The target was a family IIIA HAD phosphatase from Pseudomonadota.

Target sequence: MMSALLRFVGIRPTVAPTFARESLPATQRATRWALQRAPRGPVLMLDIDGVLHPGQSGTLIYLPLLETWLRTHPDVDVVISSNWRETHTLDELRNFFSIELRERVIGCTPVLPDCTRLDEILCVVREYGVTQWAALDDRVQEFPDTRRLVATEYLDGLTGESLLQLTRVMWAAP

Starting nanobody, numbered sequentially along the chain: QVQLQESGGGLVQAGGSLRLSCAASGSVTSKDAMGWYRQAPGKQREFVAISFGEVTLYAGSVKGRFTISRDNAKNTVYLQMNSLEPEDTAVYYCNVITRTGEYWGQGTQVTVSA

The two are predicted to dock like this:
């Protein structure tokens, strides 16, 4: 559990209380997950721990490097696949990004009990007809199919090789 | 615990060239990110170029005119700026990101006159 009052740029994360319960009509419960908008282009499925910082350090020390890649690939939208989506709202996750990039963080993958990370990602891919995407993630065992996975090492996080592979995988032929 | 020493800024006419240097001391390896940002008067600091392992990335506004290079033996990053335009006028900052911290230089002024 992260208890730090300050993070990479001095922004304290806000964790929504888990005691709040949302009760929706049955039809709304069946369709409650969605992205804030449809992807405009290729999609980056983004993990956080072991990617944007070493392990679970919470520093986000590598977020500026990912942001640099996003700035040089302006058609790419971001979908958060991280377990952080279970403890943060989309707005809280967006607020970690530089202001001009926040609108490109368009939602999170659905939380699917007893499914792999890849299963959750494929829900997005199928629902929105995504043809170009890559996952940036350290949990290789969560990807029975690794063709769209750019794997990081948990204790290292993002590297230059990760970004090189991200470009290669994102635009690889189907 | 990284210290950065920038040099090479100055005044140049449009169409000219400058080469910026930034030497890093302390715990910097060839796998750490080194790069350049700039800030024009009244604007936000913006990305220019970065060297990160085997990857180089450029802002669209400088691609083709600026070249980042790196001497890992000296932990020094360079920015060769060609075909300079007045809109390139800014303070240029060296930036280093390691696994333990982010470091900034004090900045070097580049002024491009018409």
């Amino acid at each position: 559990m992260m208890s730090a009052l300050l993070r990479f740029v001095g922004i304290r994360p806000t964790v929504a209380p888990t005691f709040a319960r949302e009760s929706l009509p049955a039809t709304q419960r069946a369709t409650r997950w969605a992205l804030q908008r449809a992807p405009r282009g290729p999609v980056l499925m983004l993990d956080i721990d072991g990617v944007l910082h070493p392990g679970q350090s919470g520093t986000l020390i590598y977020l500026p490097l990912l942001e640099t890649w996003l700035r040089t690939h302006p058609d790419v939208d971001v979908v958060i696949s991280s377990n952080w989506r279970e403890t943060h709202t989309l707005d809280e996750l967006r607020n970690f990004f530089s202001i001009e990039l926040r609108e490109r963080v368009i939602g999170c993958t659905p939380v699917l009990p007893d499914c792999t990370r890849l299963d959750e990602i494929l829900c997005v891919v199928r629902e929105y007809g995504v043809t170009q995407w890559a996952a940036l993630d350290d949990r290789v065992q969560e990807f029975p199919d690794t063709r769209r996975l750019v794997a990081t090492e948990y204790l290292d996080g993002l590297t230059g090789e990760s970004l090189l592979q991200l470009t290669r995988v994102m635009w690889a032929a189907p | 615990q990284v210290q950065l020493q920038e040099s090479g800024g100055g005044l140049v006419q449009a169409g000219g060239s400058l080469r910026l240097s930034c030497a890093a001391s302390g715990s910097v390896t060839s796998k750490d990110a080194m790069g350049w940002y700039r800030q024009a008067p009244g604007k936000q600091r913006e990305f220019v170029a970065i060297s990160f392992g085997e990857v180089t990335l450029y802002a669209g506004s400088v691609k083709g005119r600026f070249t980042i290079s790196r001497d890992n033996a000296k932990n020094t990053v360079y920015l060769q700026m060609n075909s300079l335009e007045p809109e390139d006028t800014a303070v240029y900052y060296c930036n280093v990101i390691t696994r333990t911290g982010e470091y900034w230089g004090q900045g070097t002024q580049v002024t491009v006159s018409a």

All structures and binding outcomes described here were predicted by computation rather than measured.

## Round 1: R99W

R99W was a predicted improvement on the starting design. In the binder's CDR3, R99 had rested against target P54, hydrogen-bonded to the backbone of L155 and formed a salt bridge with D156. Tryptophan gave these up and only grazed target P54, I61 and Y62, so the contacts did not explain the gain. The change was carried forward.

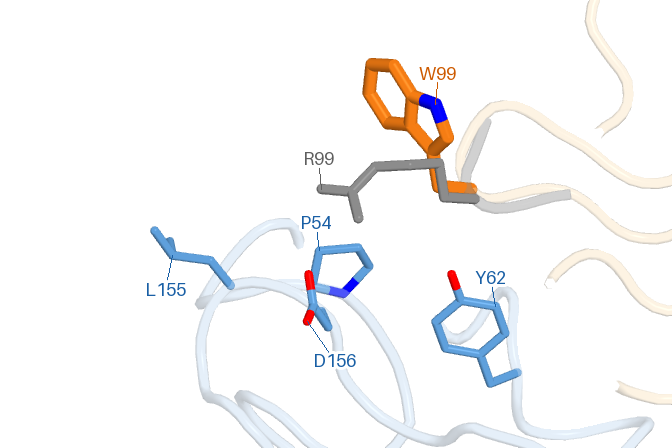
R99W, with the old side chain in gray, the new one in orange and target P54, Y62, L155 and D156 in blue. Dashes in these pictures mark polar contacts in a single prediction; the discussion ignores those that don't recur across predictions.

## Round 2: F52V and V55L

In the variant with F52V and V55L, the modelled interaction was strengthened, and both CDR2 changes were kept. F52 had covered target L65, L158, T159, G160 and L163, whereas valine reached only G160. L55 met target G160, L163 and L164, as V55 had. Elsewhere, binder I50 and E102 gained contacts with target T68 and P64 respectively, while binder A33 lost target L65. The longer leucine may have fitted the nonpolar helix better, but this round alone could not assign the credit.

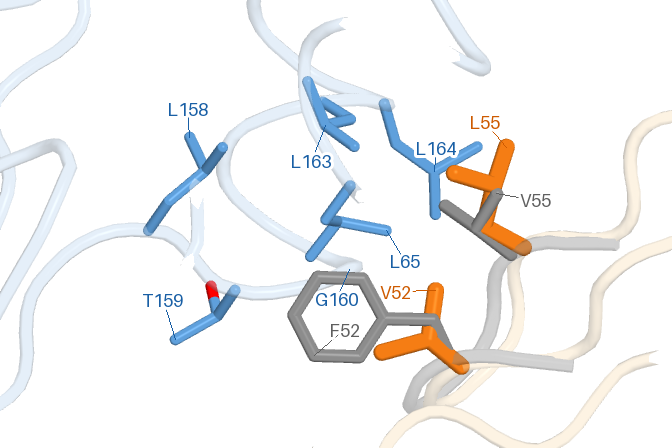
F52V and V55L beside target L65, L158, T159, G160, L163 and L164.

## Round 3: I97V and T98N

Two CDR3 changes, I97V and T98N, brought a steep decline in predicted binding and were discarded. I97 had lain against target I61, Y62, P64 and L65, but valine merely brushed the first two, and binder E102 lost target P64. Position 98 stayed marginal with either residue. Lost hydrophobic packing at 97 was a plausible cause, although neither change was tested alone.

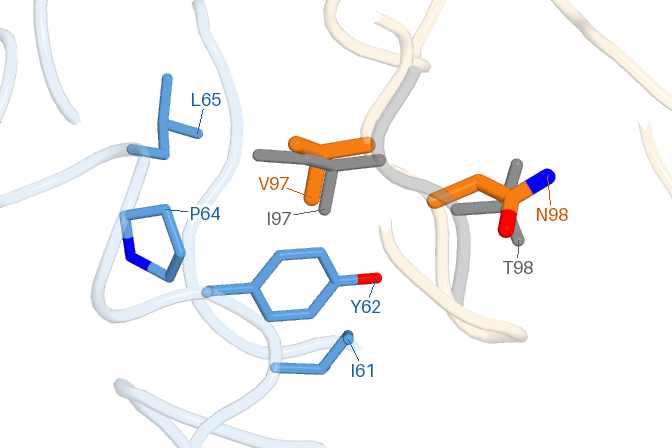
I97V and T98N beside target I61, Y62, P64 and L65.

## Round 4: I97L

I97L was predicted to be roughly neutral relative to the best design so far. Leucine kept target I61 and Y62 but lost close contact with P64 and L65. Its matching size and hydrophobicity may have sufficed despite the different branching. I97 was retained.

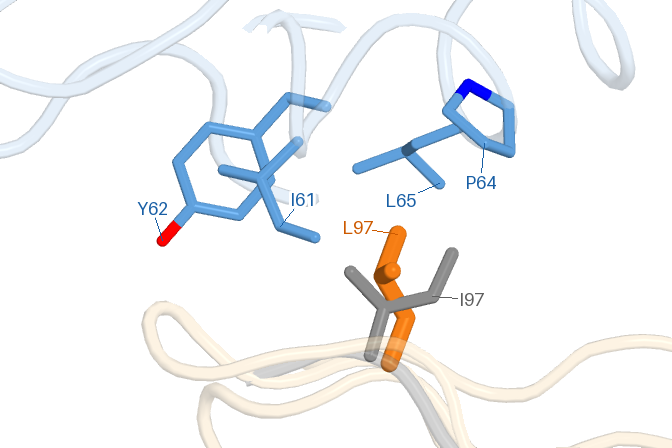
I97L beside target I61, Y62, P64 and L65.

## Round 5: V52K

With V52K, computed affinity worsened sharply. Valine had sat against target G160, but the lysine variant could not be placed reliably and was dropped. A charge was probably costly to bury on this largely nonpolar surface.

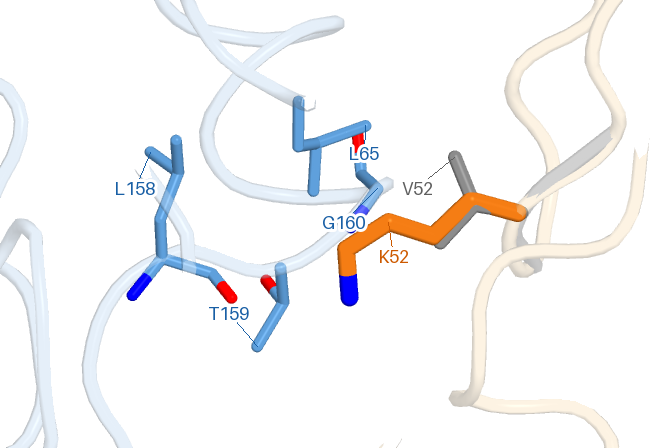
V52K laid onto the earlier design's pose, with target L65, L158, T159 and G160.

## Round 6: L57S

As a result of L57S, much of the predicted affinity was lost. L57, in CDR2, had leaned on T68 and W69 of a target helix, and the variant had no dependable binding geometry. Serine was presumably too small and polar to replace that packing, and leucine stayed.

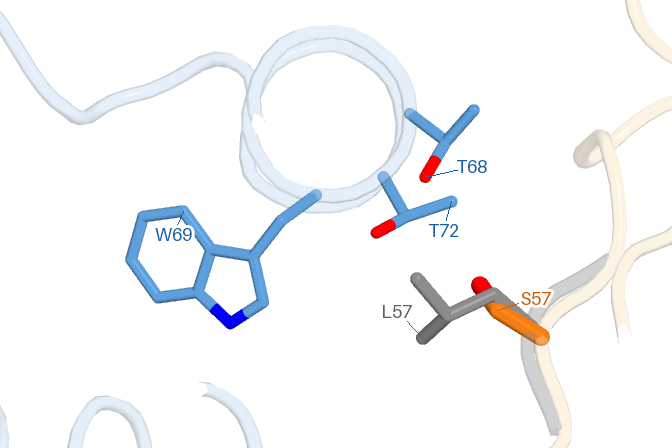
L57S laid onto the earlier design's pose, with target T68, W69 and T72.

## Round 7: E54A and I97L

E54A with I97L left predicted binding about level with the best design so far, and neither was adopted. Binder position 54 only skimmed target L164 before and after. L97 this time met target I61 and L65, suggesting that leucine could settle on the patch in more than one way.

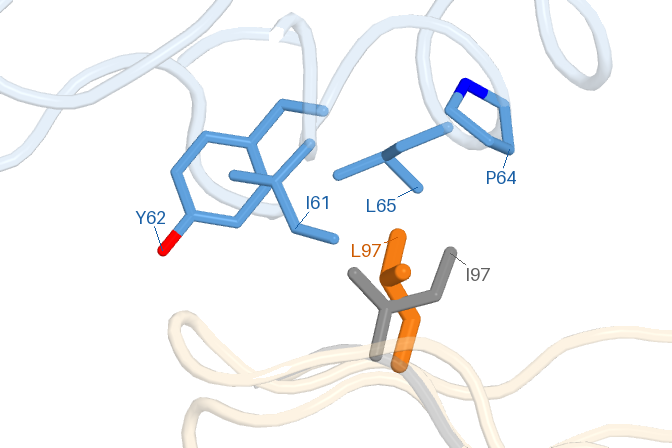
I97L with target I61, Y62, P64 and L65.

## Round 8: I97S and G101L

In the variant with I97S and G101L, the modelled interaction was greatly weakened, and the pair was rejected. No reliable pose emerged. I97 had covered target I61, Y62, P64 and L65, while G101 had scarcely reached I61. Serine may have stripped away that packing, though leucine could also have strained CDR3 by replacing a flexible glycine.

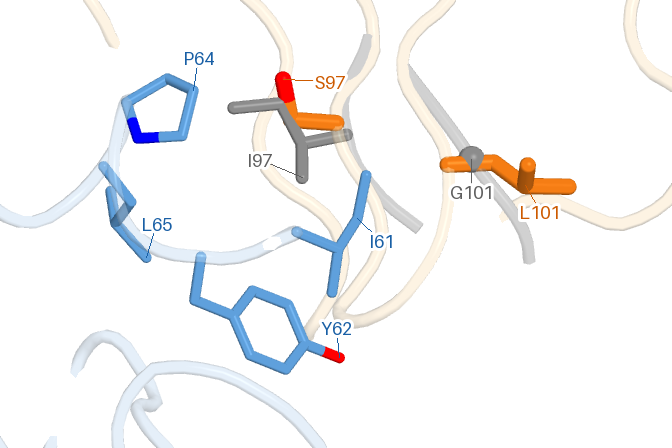
I97S and G101L laid onto the earlier design's pose, with target I61, Y62, P64 and L65.

## Round 9: L57W

The change L57W produced a large decline in predicted binding and was set aside. Leucine's contacts with target T68 and W69 gave way to an uncertain pose. Hydrophobicity alone seemed insufficient, perhaps because the indole ring was too bulky to lie against the helix.

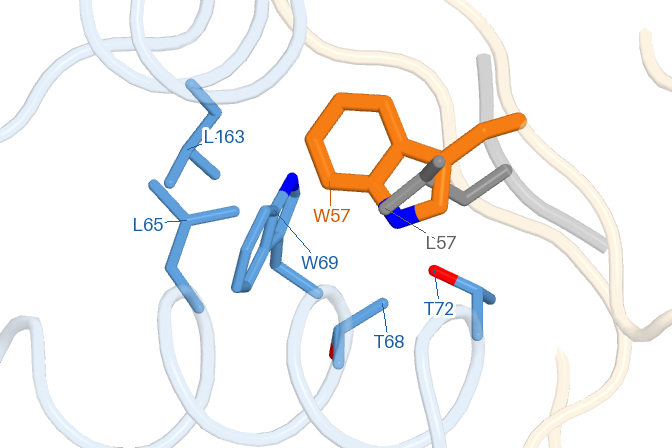
L57W beside target L65, T68, W69, T72 and L163.

## Round 10: I97R

I97R was predicted to be strongly detrimental and was not kept. The variant could not be positioned with confidence. A long, charged side chain was probably a poor match for target I61, Y62, P64 and L65, the hydrophobic patch that isoleucine had occupied.

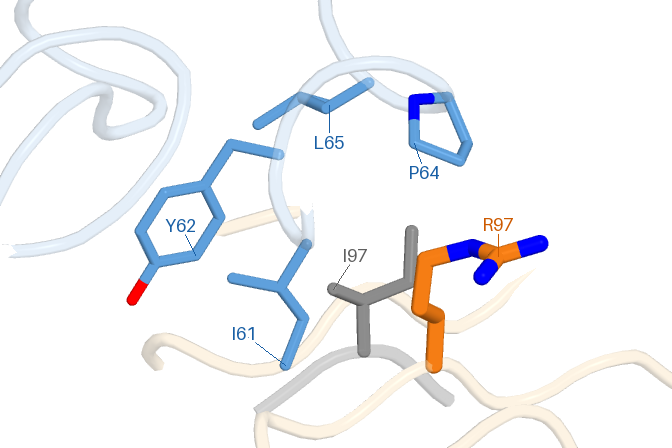
I97R beside target I61, Y62, P64 and L65.

## Round 11: L57F

With L57F, expected affinity worsened greatly, so L57 remained. No trustworthy arrangement replaced its packing on target T68 and W69. Together with serine and tryptophan, this suggested a site suited to a medium-sized aliphatic side chain.

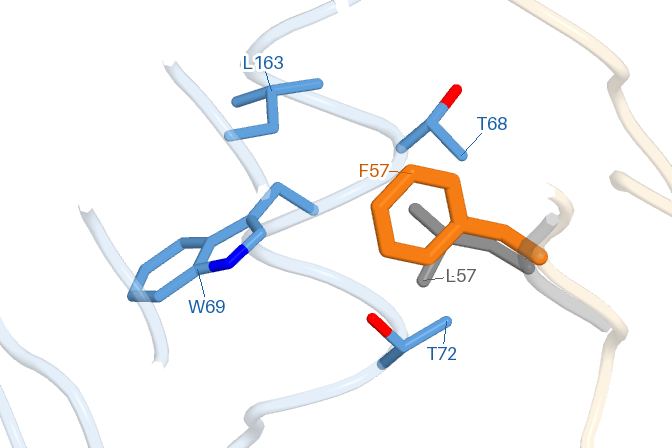
L57F beside target T68, W69, T72 and L163.

## Round 12: E54Y and G101Y

As a result of E54Y and G101Y, predicted affinity was neither appreciably gained nor lost, and neither change was kept. Like the residues they replaced, Y54 only grazed target L164 and Y101 only grazed target I61. Both positions appeared to lie at the rim, where a large ring found room but added little.

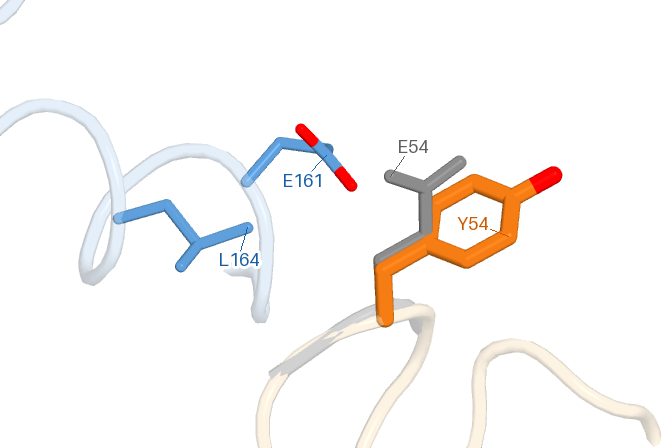
E54Y beside target E161 and L164.

## Round 13: I97Q

I97Q was a large predicted regression from the best design so far and was discarded. Isoleucine's packing on target I61, Y62, P64 and L65 shrank to glancing contact with I61 and P64. Even an uncharged polar group seemed ill suited to this patch.

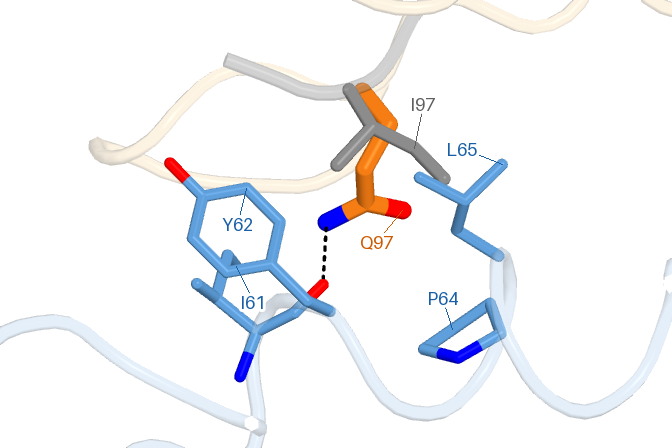
I97Q beside target I61, Y62, P64 and L65.

## Round 14: I50Y

In the I50Y variant, the computed interaction was severely weakened. Tyrosine kept this CDR2 position's contact with target T68 and added L65, but binder L57 lost target W69. The larger ring may have gained its contact by disturbing the neighbouring fit. I50 was retained.

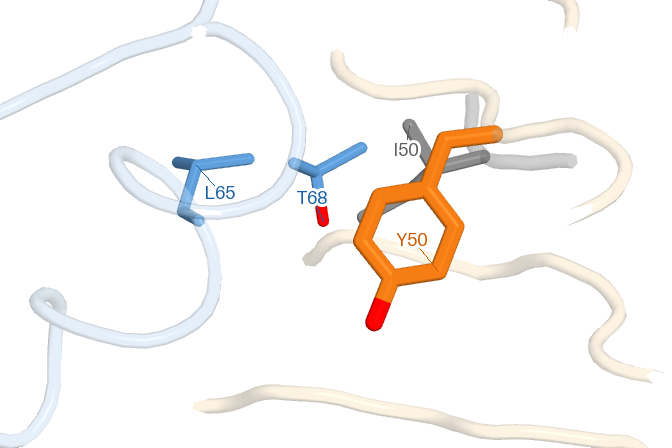
I50Y beside target L65 and T68.

## Round 15: I97Y

The change I97Y led to a steep decline in predicted binding and was rejected. Where isoleucine had fitted target I61, Y62, P64 and L65, tyrosine yielded no well-defined complex. Its rigid ring may have been too large, or its hydroxyl too polar.

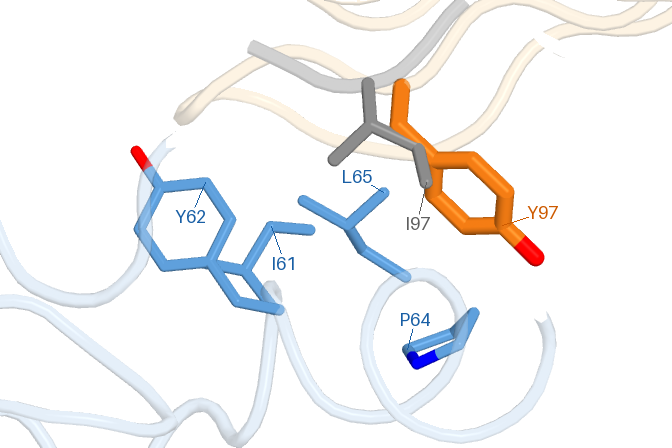
I97Y beside target I61, Y62, P64 and L65.

## Round 16: V52F

V52F was predicted to benefit binding and was carried forward. The restored phenylalanine extended beyond target G160 to L65, L158, T159 and L163. Binder A33 regained target L65, while binder I50 and E102 lost target T68 and P64. Because G160 has no side chain, it probably left room for a flat ring among the surrounding leucines.

This design differed from that of round 1 only by V55L. The gain in round 2 could therefore be attributed to L55, and had apparently come despite F52V.

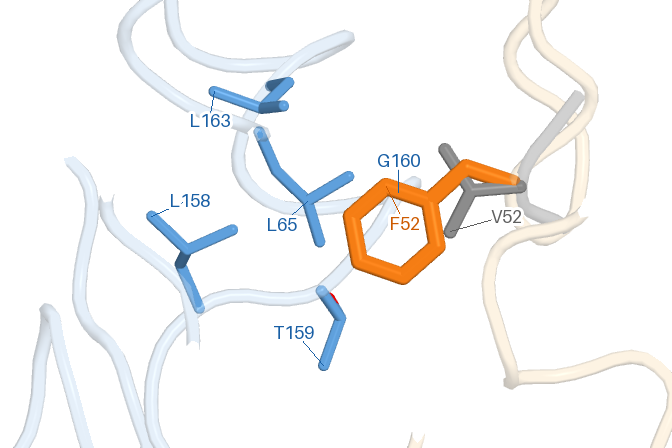
V52F beside target L65, L158, T159, G160 and L163.

## Round 17: F52I

With F52I, predicted affinity worsened sharply, and F52 stayed. Like valine, isoleucine touched target G160 without reaching L65, L158, T159 or L163. Neither β-branched side chain seemed able to match the ring's coverage.

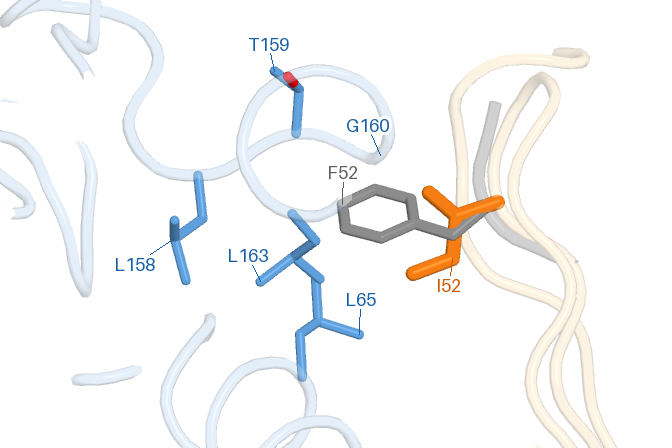
F52I beside target L65, L158, T159, G160 and L163.

## The final design

The best design overall came from round 16. It differed from the start by V55L and R99W and was predicted to bind far better, with a confidently modelled interface.

Final sequence: QVQLQESGGGLVQAGGSLRLSCAASGSVTSKDAMGWYRQAPGKQREFVAISFGELTLYAGSVKGRFTISRDNAKNTVYLQMNSLEPEDTAVYYCNVITWTGEYWGQGTQVTVSA

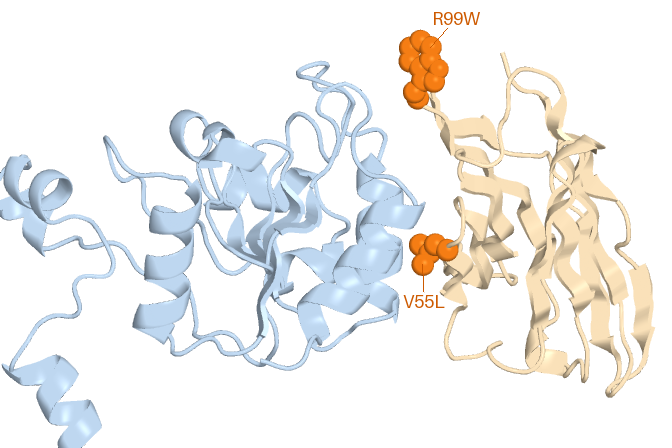
The final complex, with the target in pale blue, the binder in pale orange and the side chains changed by V55L and R99W as orange spheres.

The predictions favored closely fitted hydrophobic side chains against a largely helical target surface. In CDR2, they favored phenylalanine at 52 over target G160 and its neighbours, leucine at 55 against target G160, L163 and L164, and leucine at 57 against target T68. In CDR3, position 97 called for isoleucine or leucine on the target patch of I61, Y62, P64 and L65. Binder A33 and framework F47, which were never varied, completed the interface at target L65 and T68 respectively. Tryptophan was preferred to arginine at binder position 99 for reasons the contacts left unclear, while 54 tolerated both small and large replacements.

The changes to avoid in the binder, by these predictions, were charged or β-branched residues at 52, serine or aromatic rings at 57, polar, charged or aromatic residues at 97, and tyrosine at 50.